Sequence edits in a minibinder for peptide-methionine (R)-S-oxide reductase

The target is peptide-methionine (R)-S-oxide reductase from Mesangiospermae.

Target sequence: MAAAGSVQKTDEEWRAILSPEQFRILREKGTELKFTGEYDKFFDEGVYKCAGCGTPLYKSATKFNSGCGWPAFFEGLPGAINRTPDPDGRRTEITCAACGGHLGHVFKGEGFKTPTDERHCVNSVSIKFVSGN

Starting binder sequence: NRRMEDLERAYKILYRVVEEGAELSEEDRDVLRRASPFALEEMRENMSEYREDQARSGNLEKARVTEELMREVAKLGEEGRRQ

A model of the two together, with the target as the first chain:
């Protein structure tokens, strides 16, 4: 895994490599509309990497159908995901540990039948699927 | 599953309007009229967050279009409730 904070770029540098929508979500903490993301109903086998820096974040085996309209994972790769409570205390933000890119939020204790009972609720725009085992 | 397909259809209508500049057809309006109260509230909350995000990013035209769409969705939901 890449070390935490190992990818540092200015906003200008990020704008040069990210689409406007990727920048809005990864760098400005935006959220994609429900049910519209590329990976919402996608369950192919492979790995999801940070769309900004390419760090592997999730394996497809941890992806599940939450019914909430965004991609859902029950577990990130070791050391790949940082968690930060939102300022209002209601939700917990998840970010790419390497570059700080905004991924979405994590929820606990919802009663899903998964090994962790966690839901990493992730914007499709924040991640990139790579096929493979 | 027809109910999940209807909800996804509603959100795809919203996407086309806010991201692609589409206008609502009468068929689109009928879909939105038939949305459940729960679905209408979820759409309102999601569009409100989207509008705020777009405004913060300086995308003022998208924010304006989203606000107009929120108003129209609320109107259509009221029309459907009165049926």
């Amino acid at each position: 895994m890449a070390a935490a904070g190992s990818v540092q770029k200015t906003d200008e540098e990020w704008r040069a490599i990210l689409s406007p929508e990727q920048f809005r979500i990864l760098r400005e903490k935006g959220t994609e509309l429900k049910f519209t993301g590329e990976y919402d109903k996608f369950f192919d086998e492979g790995v999801y990497k940070c769309a900004g820096c390419g760090t592997p974040l999730y394996k497809s085996a941890t992806k599940f159908n939450s019914g909430c309209g965004w991609p859902a994972f029950f577990e990130g790769l070791p050391g790949a995901i940082n968690r930060t409570p939102d300022p209002d205390g209601r939700r917990t933000e998840i970010t790419c540990a390497a570059c700080g890119g905004h991924l979405g939020h994590v929820f606990k204790g919802e009663g899903f039948k998964t090994p962790t009972d966690e839901r990493h609720c992730v914007n499709s725009v924040s991640i990139k699927f790579v096929s493979g085992n | 599953n027809r109910r999940m397909e209807d909800l996804e259809r509603a959100y795809k209508i919203l996407y086309r309007v806010v991201e692609e500049g589409a206008e609502l057809s009468e068929e689109d309006r009928d879909v939105l009229r038939r949305a459940s109260p729960f679905a209408l509230e979820e759409m309102r909350e999601n569009m409100s967050e989207y509008r705020e995000d777009q405004a913060r990013s300086g995308n003022l035209e998208k924010a304006r279009v989203t606000e107009e769409l929120m108003r129209e969705v609320a109107k259509l939901g009221e029309e459907g409730r009165r049926q």

All structures and outcomes here are computed, not measured, with each edit's effect judged from how a structure prediction model rates the interface.

1. What does D30S do at a position in the binder's second helix that has no steady contact with the target? By the model, binding is about as likely as before, so the starting sequence remains the working design. Serine makes no steady contact either, which probably explains why the lost charge matters little.

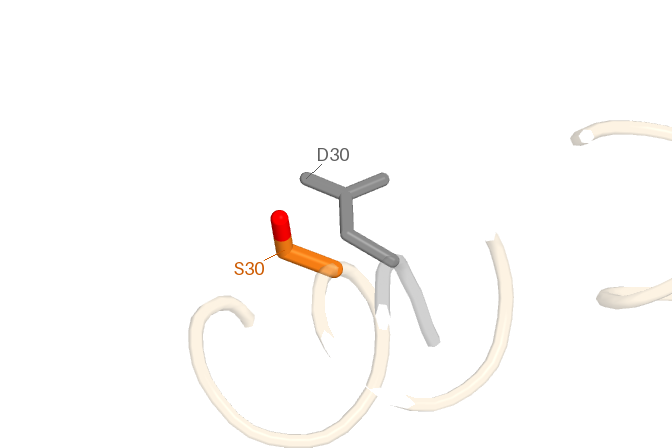
D30S, with the old side chain gray and the new one orange; target residues, blue in close-ups, are too distant to appear here. Dashes in these pictures mark polar contacts in a single prediction; the discussion ignores those that don't recur across predictions.

2. Binder S57, in the second helix, rests against target R24 and hydrogen-bonds to target E28. How does S57H fare? The variant is less likely to bind, by the model, and is set aside. It cannot be placed on the target with confidence, so there are no reliable contacts to explain the result.

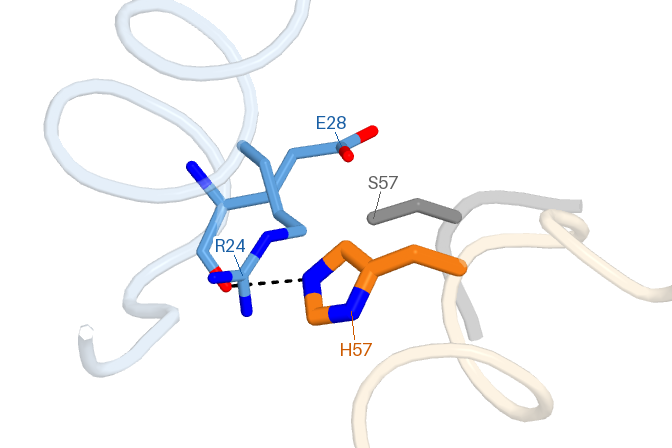
S57H beside target R24 and E28.

3. In the same helix, binder N46 grazes target L33, K34 and W70, while binder Q54 lies against target R24. What follows from N46Y with Q54S? The model makes binding far less likely, and neither edit is kept. The binder's placement is uncertain. Tyrosine might crowd the target loops, or serine might fall short of R24, but the effects cannot be separated.

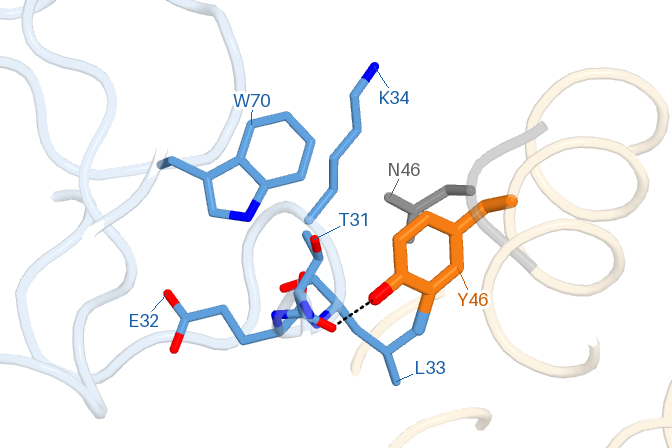
N46Y among target T31, E32, L33, K34 and W70.

4. What if Q54H alone replaces the glutamine lying against target R24? This variant is far more likely to bind, by the model, and becomes the working design. Histidine lies against the same arginine, so no new partner explains the gain. Its flat ring may fit the arginine's planar end better than a flexible glutamine does.

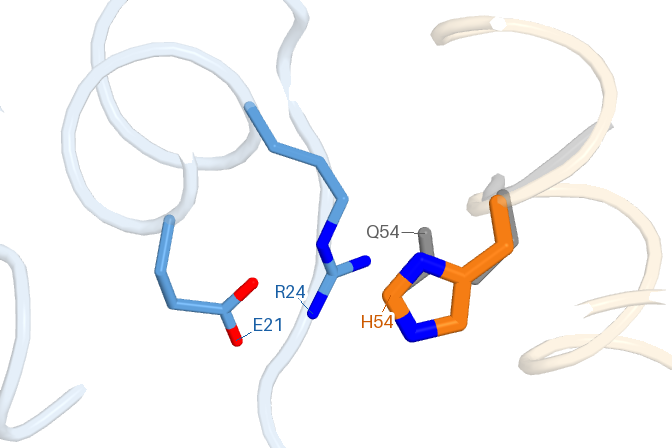
Q54H near target E21 and R24.

5. Neighboring binder D53 now forms a salt bridge with target R24 and a hydrogen bond to the backbone of target T31. What comes of D53S? Binding becomes more likely in the model, and the edit is carried forward. Serine hydrogen-bonds to R24, while binder N46 settles against target L33 and W70 and bonds to the backbone of target K34. The smaller side chain may let the second helix sit more snugly on those loops.

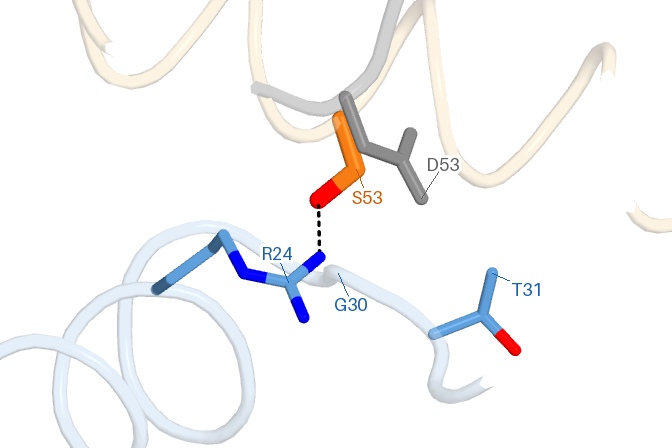
D53S with target R24, G30 and T31.

6. Binder N46 now hydrogen-bonds to the target backbone at E32 and K34 and touches target L33 and W70. How does N46S compare? By the model, it is less likely to bind, so asparagine stays. Serine has no steady contact, and binder Y50 and R56 lose their respective contacts with target E32 and K29. Serine is probably too short to replace an amide that can both donate and accept backbone hydrogen bonds.

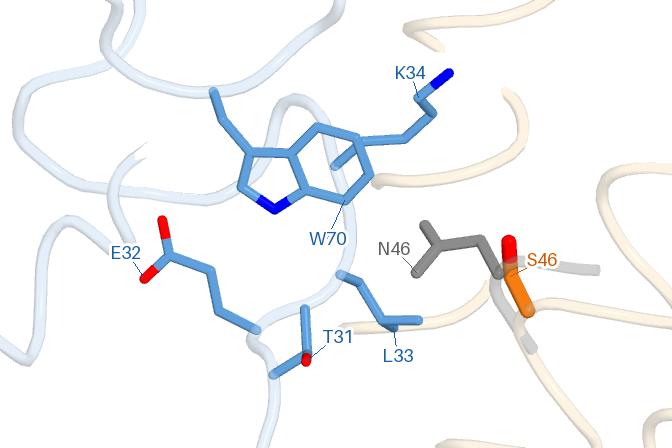
N46S among target T31, E32, L33, K34 and W70.

7. Binder S53 hydrogen-bonds to target R24, and binder H54 rests against it. What happens with S53D and H54Y together? Predicted binding is far less likely, and both edits are dropped. D53 recovers its earlier contacts and Y54 touches R24 while bonding to target E21, but binder N46 loses what it gained in variant 5. Reversing D53S plausibly explains part of the drop, and the larger ring may add to it.

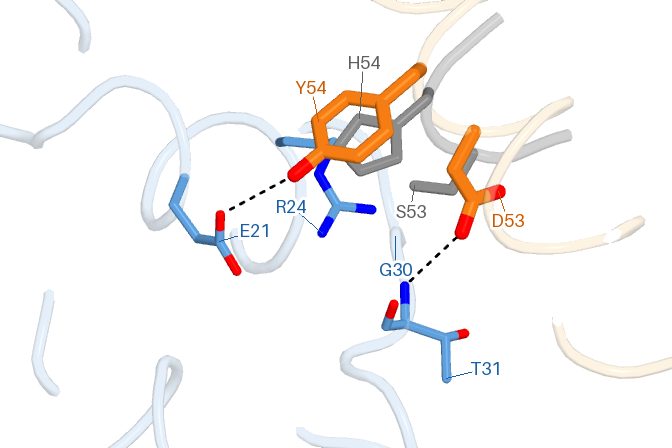
S53D and H54Y with target E21, R24, G30 and T31.

8. What is the effect of E42I, at a second-helix glutamate that forms a salt bridge with target K34? The model rates this variant less likely to bind, leaving the working design unchanged. Isoleucine touches the lysine but cannot pair with its charge, a likely reason for the decline. Elsewhere, the shifts include a new hydrogen bond from binder H54 to target R24 and a lost one from binder R56 to the target K29 backbone.

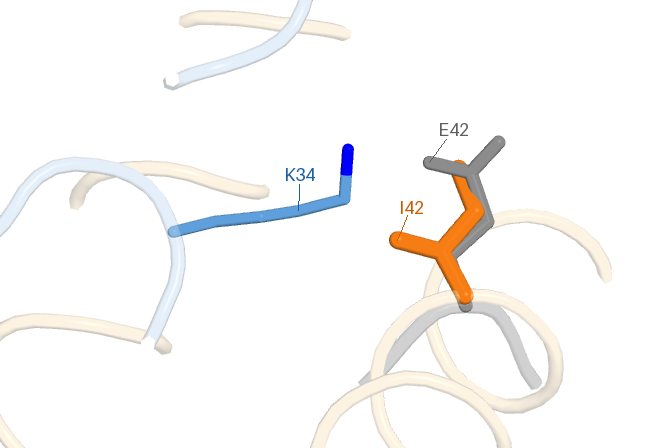
E42I beside target K34.

9. In the first helix, binder E8 touches target F35 and forms a salt bridge with target K41, close to the like charge of target D40. Binder K12 only brushes F35. How do E8K and K12R fare together? They make binding less likely, by the model, and are not kept. K8 still touches F35, while R12 has no steady contact. Losing the salt bridge may outweigh relief from D40, though neither edit is tested alone.

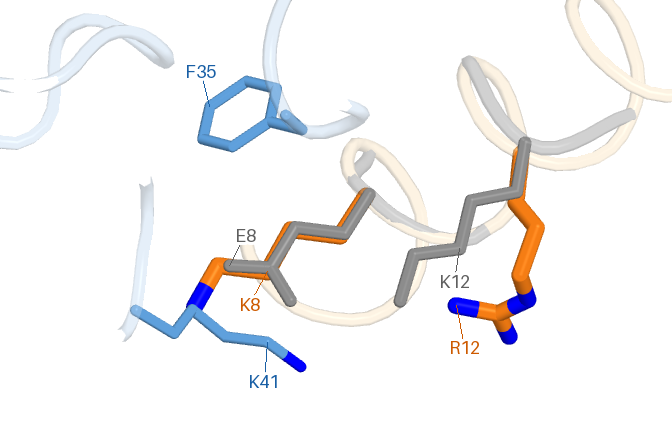
E8K and K12R with target F35 and K41.

10. Binder M4 and Y11, also in the first helix, both lie against target F35, and Y11 reaches target K34 too. What do M4Y and Y11A do? The pair is far less likely to bind in the model and is discarded. Y4 leaves F35 and only skims target G67, while A11 keeps F35 but loses K34. Other contacts rearrange as well. Thinner hydrophobic cover around F35 is a plausible cause, to which either edit could contribute.

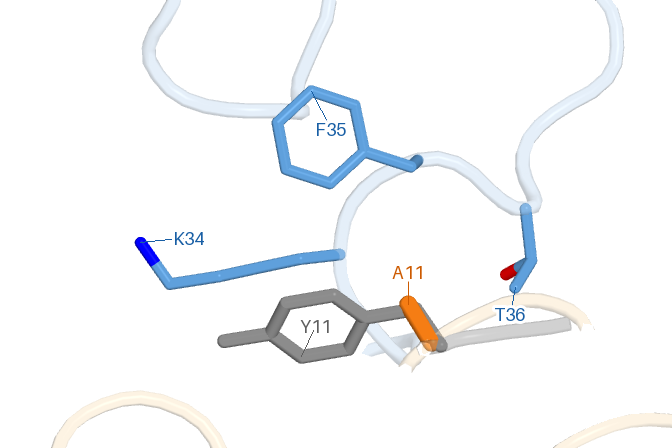
Y11A with target K34, F35 and T36.

11. In the second helix, binder P37 has no steady target contact, and binder E42 pairs with target K34. What results from P37G with E42D? By the model, binding is more likely, and both edits join the working design. G37 makes no steady contact, D42 keeps the salt bridge, and binder N46 now also rests against K34. The shorter acid may position the lysine better, or removing proline may let the helix adjust; the credit cannot be assigned.

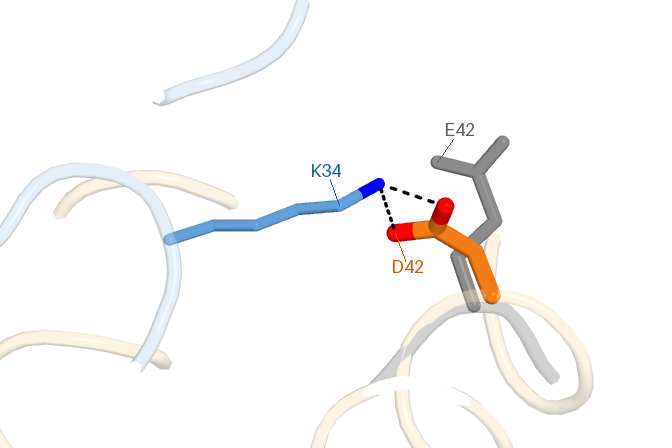
E42D beside target K34.

12. What happens when L14F enlarges a first-helix residue that only grazes target L33? Binding is far less likely, according to the model, so leucine stays. Phenylalanine does press against L33, but binder N46 loses that contact and its hydrogen bonds to the target backbone at E32 and K34. The ring seems to make its own contact at the expense of more useful ones.

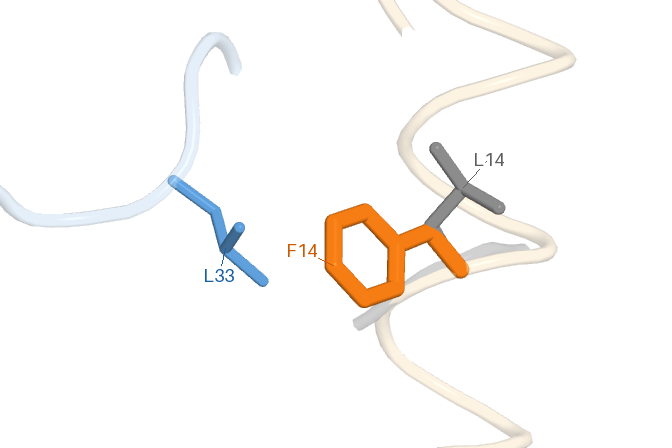
L14F next to target L33.

13. Binder H54 and S57 both touch target R24, and S57 hydrogen-bonds to target E28. How does H54W with S57R compare? The model finds this variant far less likely to bind, and it is set aside. Both new residues touch R24, and R57 adds contact with target P20 and a salt bridge to E28, while binder N46 stops resting against target K34. Bulk at either position may shift the binder's helix unfavorably.

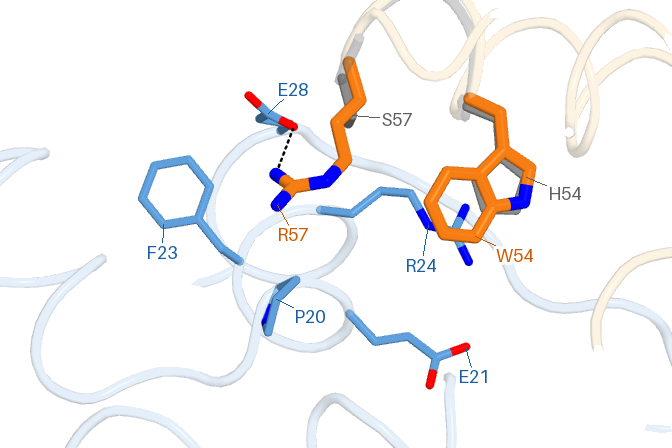
S57R and H54W with target P20, E21, F23, R24 and E28.

14. What does S53D do alone, replacing the serine that hydrogen-bonds to target R24? It lowers the modelled likelihood of binding, so serine is retained. Aspartate touches target G30 and bonds to the backbone of target T31, while binder N46 loses its bond to the target E32 backbone. As in variants 5 and 7, aspartate here goes with a less engaged N46, which may be its real cost.

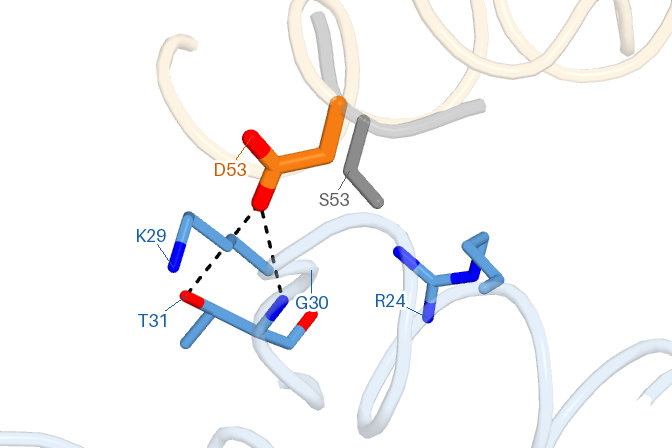
S53D with target R24, K29, G30 and T31.

15. Binder S57 contacts target R24 and E28, and binder N59, in a loop, lightly brushes R24. What comes of S57R with N59Q? Binding is predicted to be far less likely, and neither edit is kept. R57 lies against both target residues and forms a salt bridge with E28, while Q59 still only brushes R24. Binder N46 again stops resting against target K34. The parallel with variant 13 casts suspicion on arginine without isolating it.

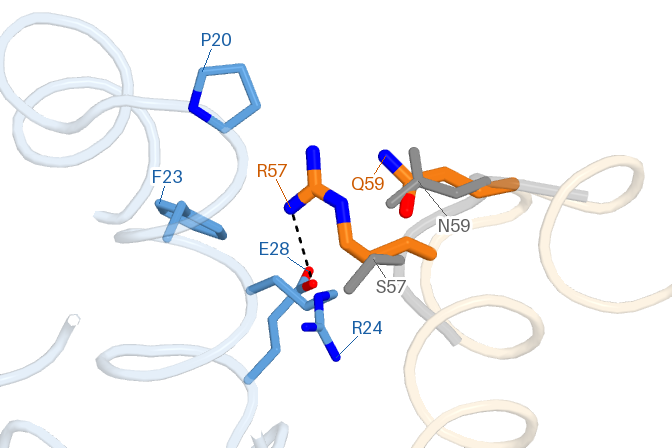
S57R and N59Q with target P20, F23, R24 and E28.

16. Binder E49, in the second helix, forms a salt bridge with target R91. How does E49S fare? The model sees about the same likelihood of binding, and the working design keeps glutamate. Serine loses the bridge and merely skims target T31. This charge pair apparently contributes little, perhaps because water competes for both partners.

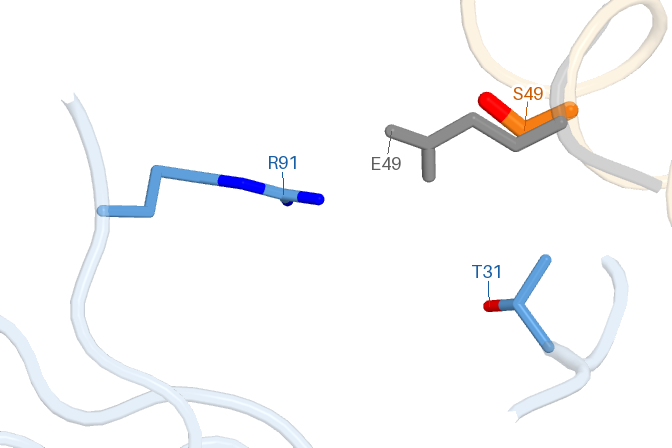
E49S near target T31 and R91.

17. What follows when E8D shortens the first-helix acid that touches target F35 and pairs with target K41? This variant is far less likely to bind, by the model, and is dropped. Aspartate keeps both contacts but sits near the negative charge of target D40. Binder M4 also loses F35, and binder N46 loses its bond to the target E32 backbone. Reaching K41 with a shorter side chain may pull the binder out of position.

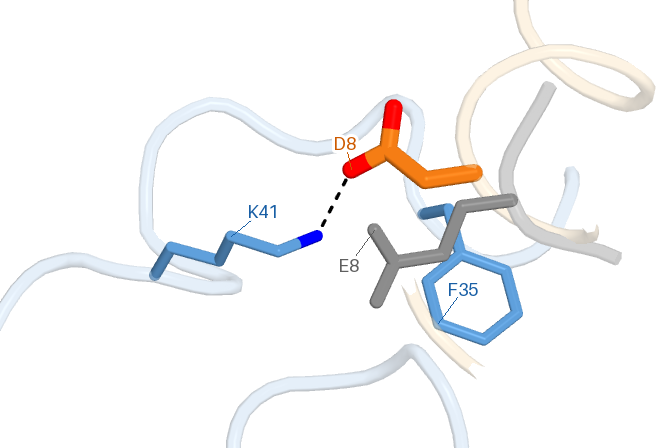
E8D with target F35 and K41.

18. Binder Y15, in the first helix, lies against target T36. What does Y15L change? The predicted chance of binding holds about level, so the edit is not adopted. Leucine touches both T36 and target L33, suggesting that a nonpolar side chain can serve here without tyrosine's ring or hydroxyl.

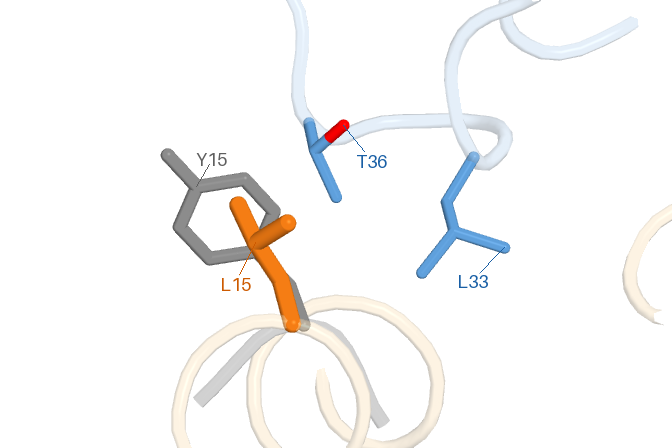
Y15L beside target L33 and T36.

19. In the second helix, binder R56 hydrogen-bonds to the target backbone at E28 and K29, while binder S57 touches target R24 and bonds to E28. What do R56H and S57H do together? By the model, binding is about equally likely, and the working design stands. Both histidines rest against E28, and H57 preserves serine's contacts, so new packing may offset the lost backbone bonds. Since S57H alone is unfavorable in variant 2, its effect seems to depend on the surrounding sequence.

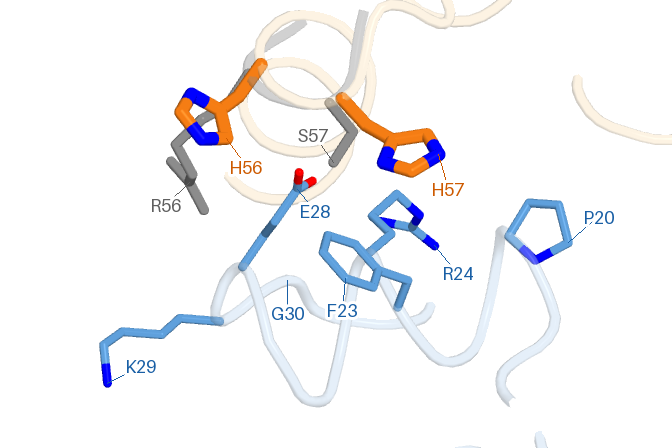
S57H and R56H with target P20, F23, R24, E28, K29 and G30.

The best design overall is variant 11, which carries P37G, E42D, D53S and Q54H. By the model, it is far more likely to bind than the starting design, and its interface is predicted with confidence.

Final binder sequence: NRRMEDLERAYKILYRVVEEGAELSEEDRDVLRRASGFALEDMRENMSEYRESHARSGNLEKARVTEELMREVAKLGEEGRRQ

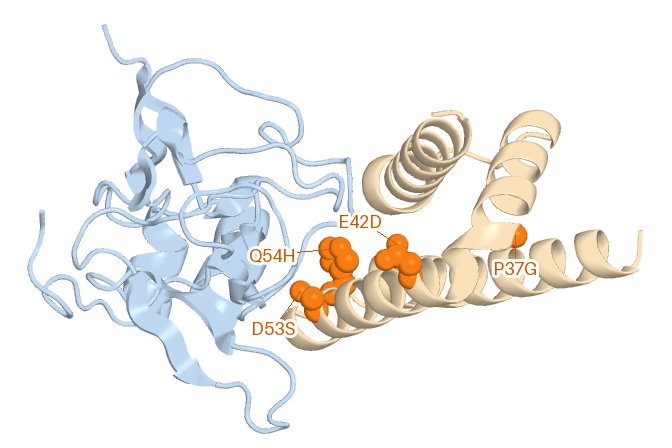
The final complex, with the target pale blue, the binder pale orange and side chains that differ from the start shown as orange spheres.

The predictions favor a binder that covers the target loop from E32 to T36 while meeting the target helix at R24 and E28. On the binder's first helix, M4, L7 and Y11 supply nonpolar surface around target F35, and position 8 does best with glutamate reaching target K41. Position 15 accepts tyrosine or leucine.

On the binder's second helix, the predictions favor an acid at 42 for target K34, asparagine at 46 for the loop backbone, and serine at 53 with histidine at 54 for target R24. Serine suits 57, although histidine is tolerated there in a design that also has H56. The charges at binder positions 30 and 49 appear dispensable.

The predictions argue against aspartate at binder positions 8 and 53, phenylalanine at 14, isoleucine at 42 and serine at 46. Paired edits also cast doubt on larger rings at 54, arginine at 57 and reduced cover around target F35. An added contact or salt bridge is no assurance of better predicted binding, particularly when it comes with a looser fit between binder N46 and the target loop.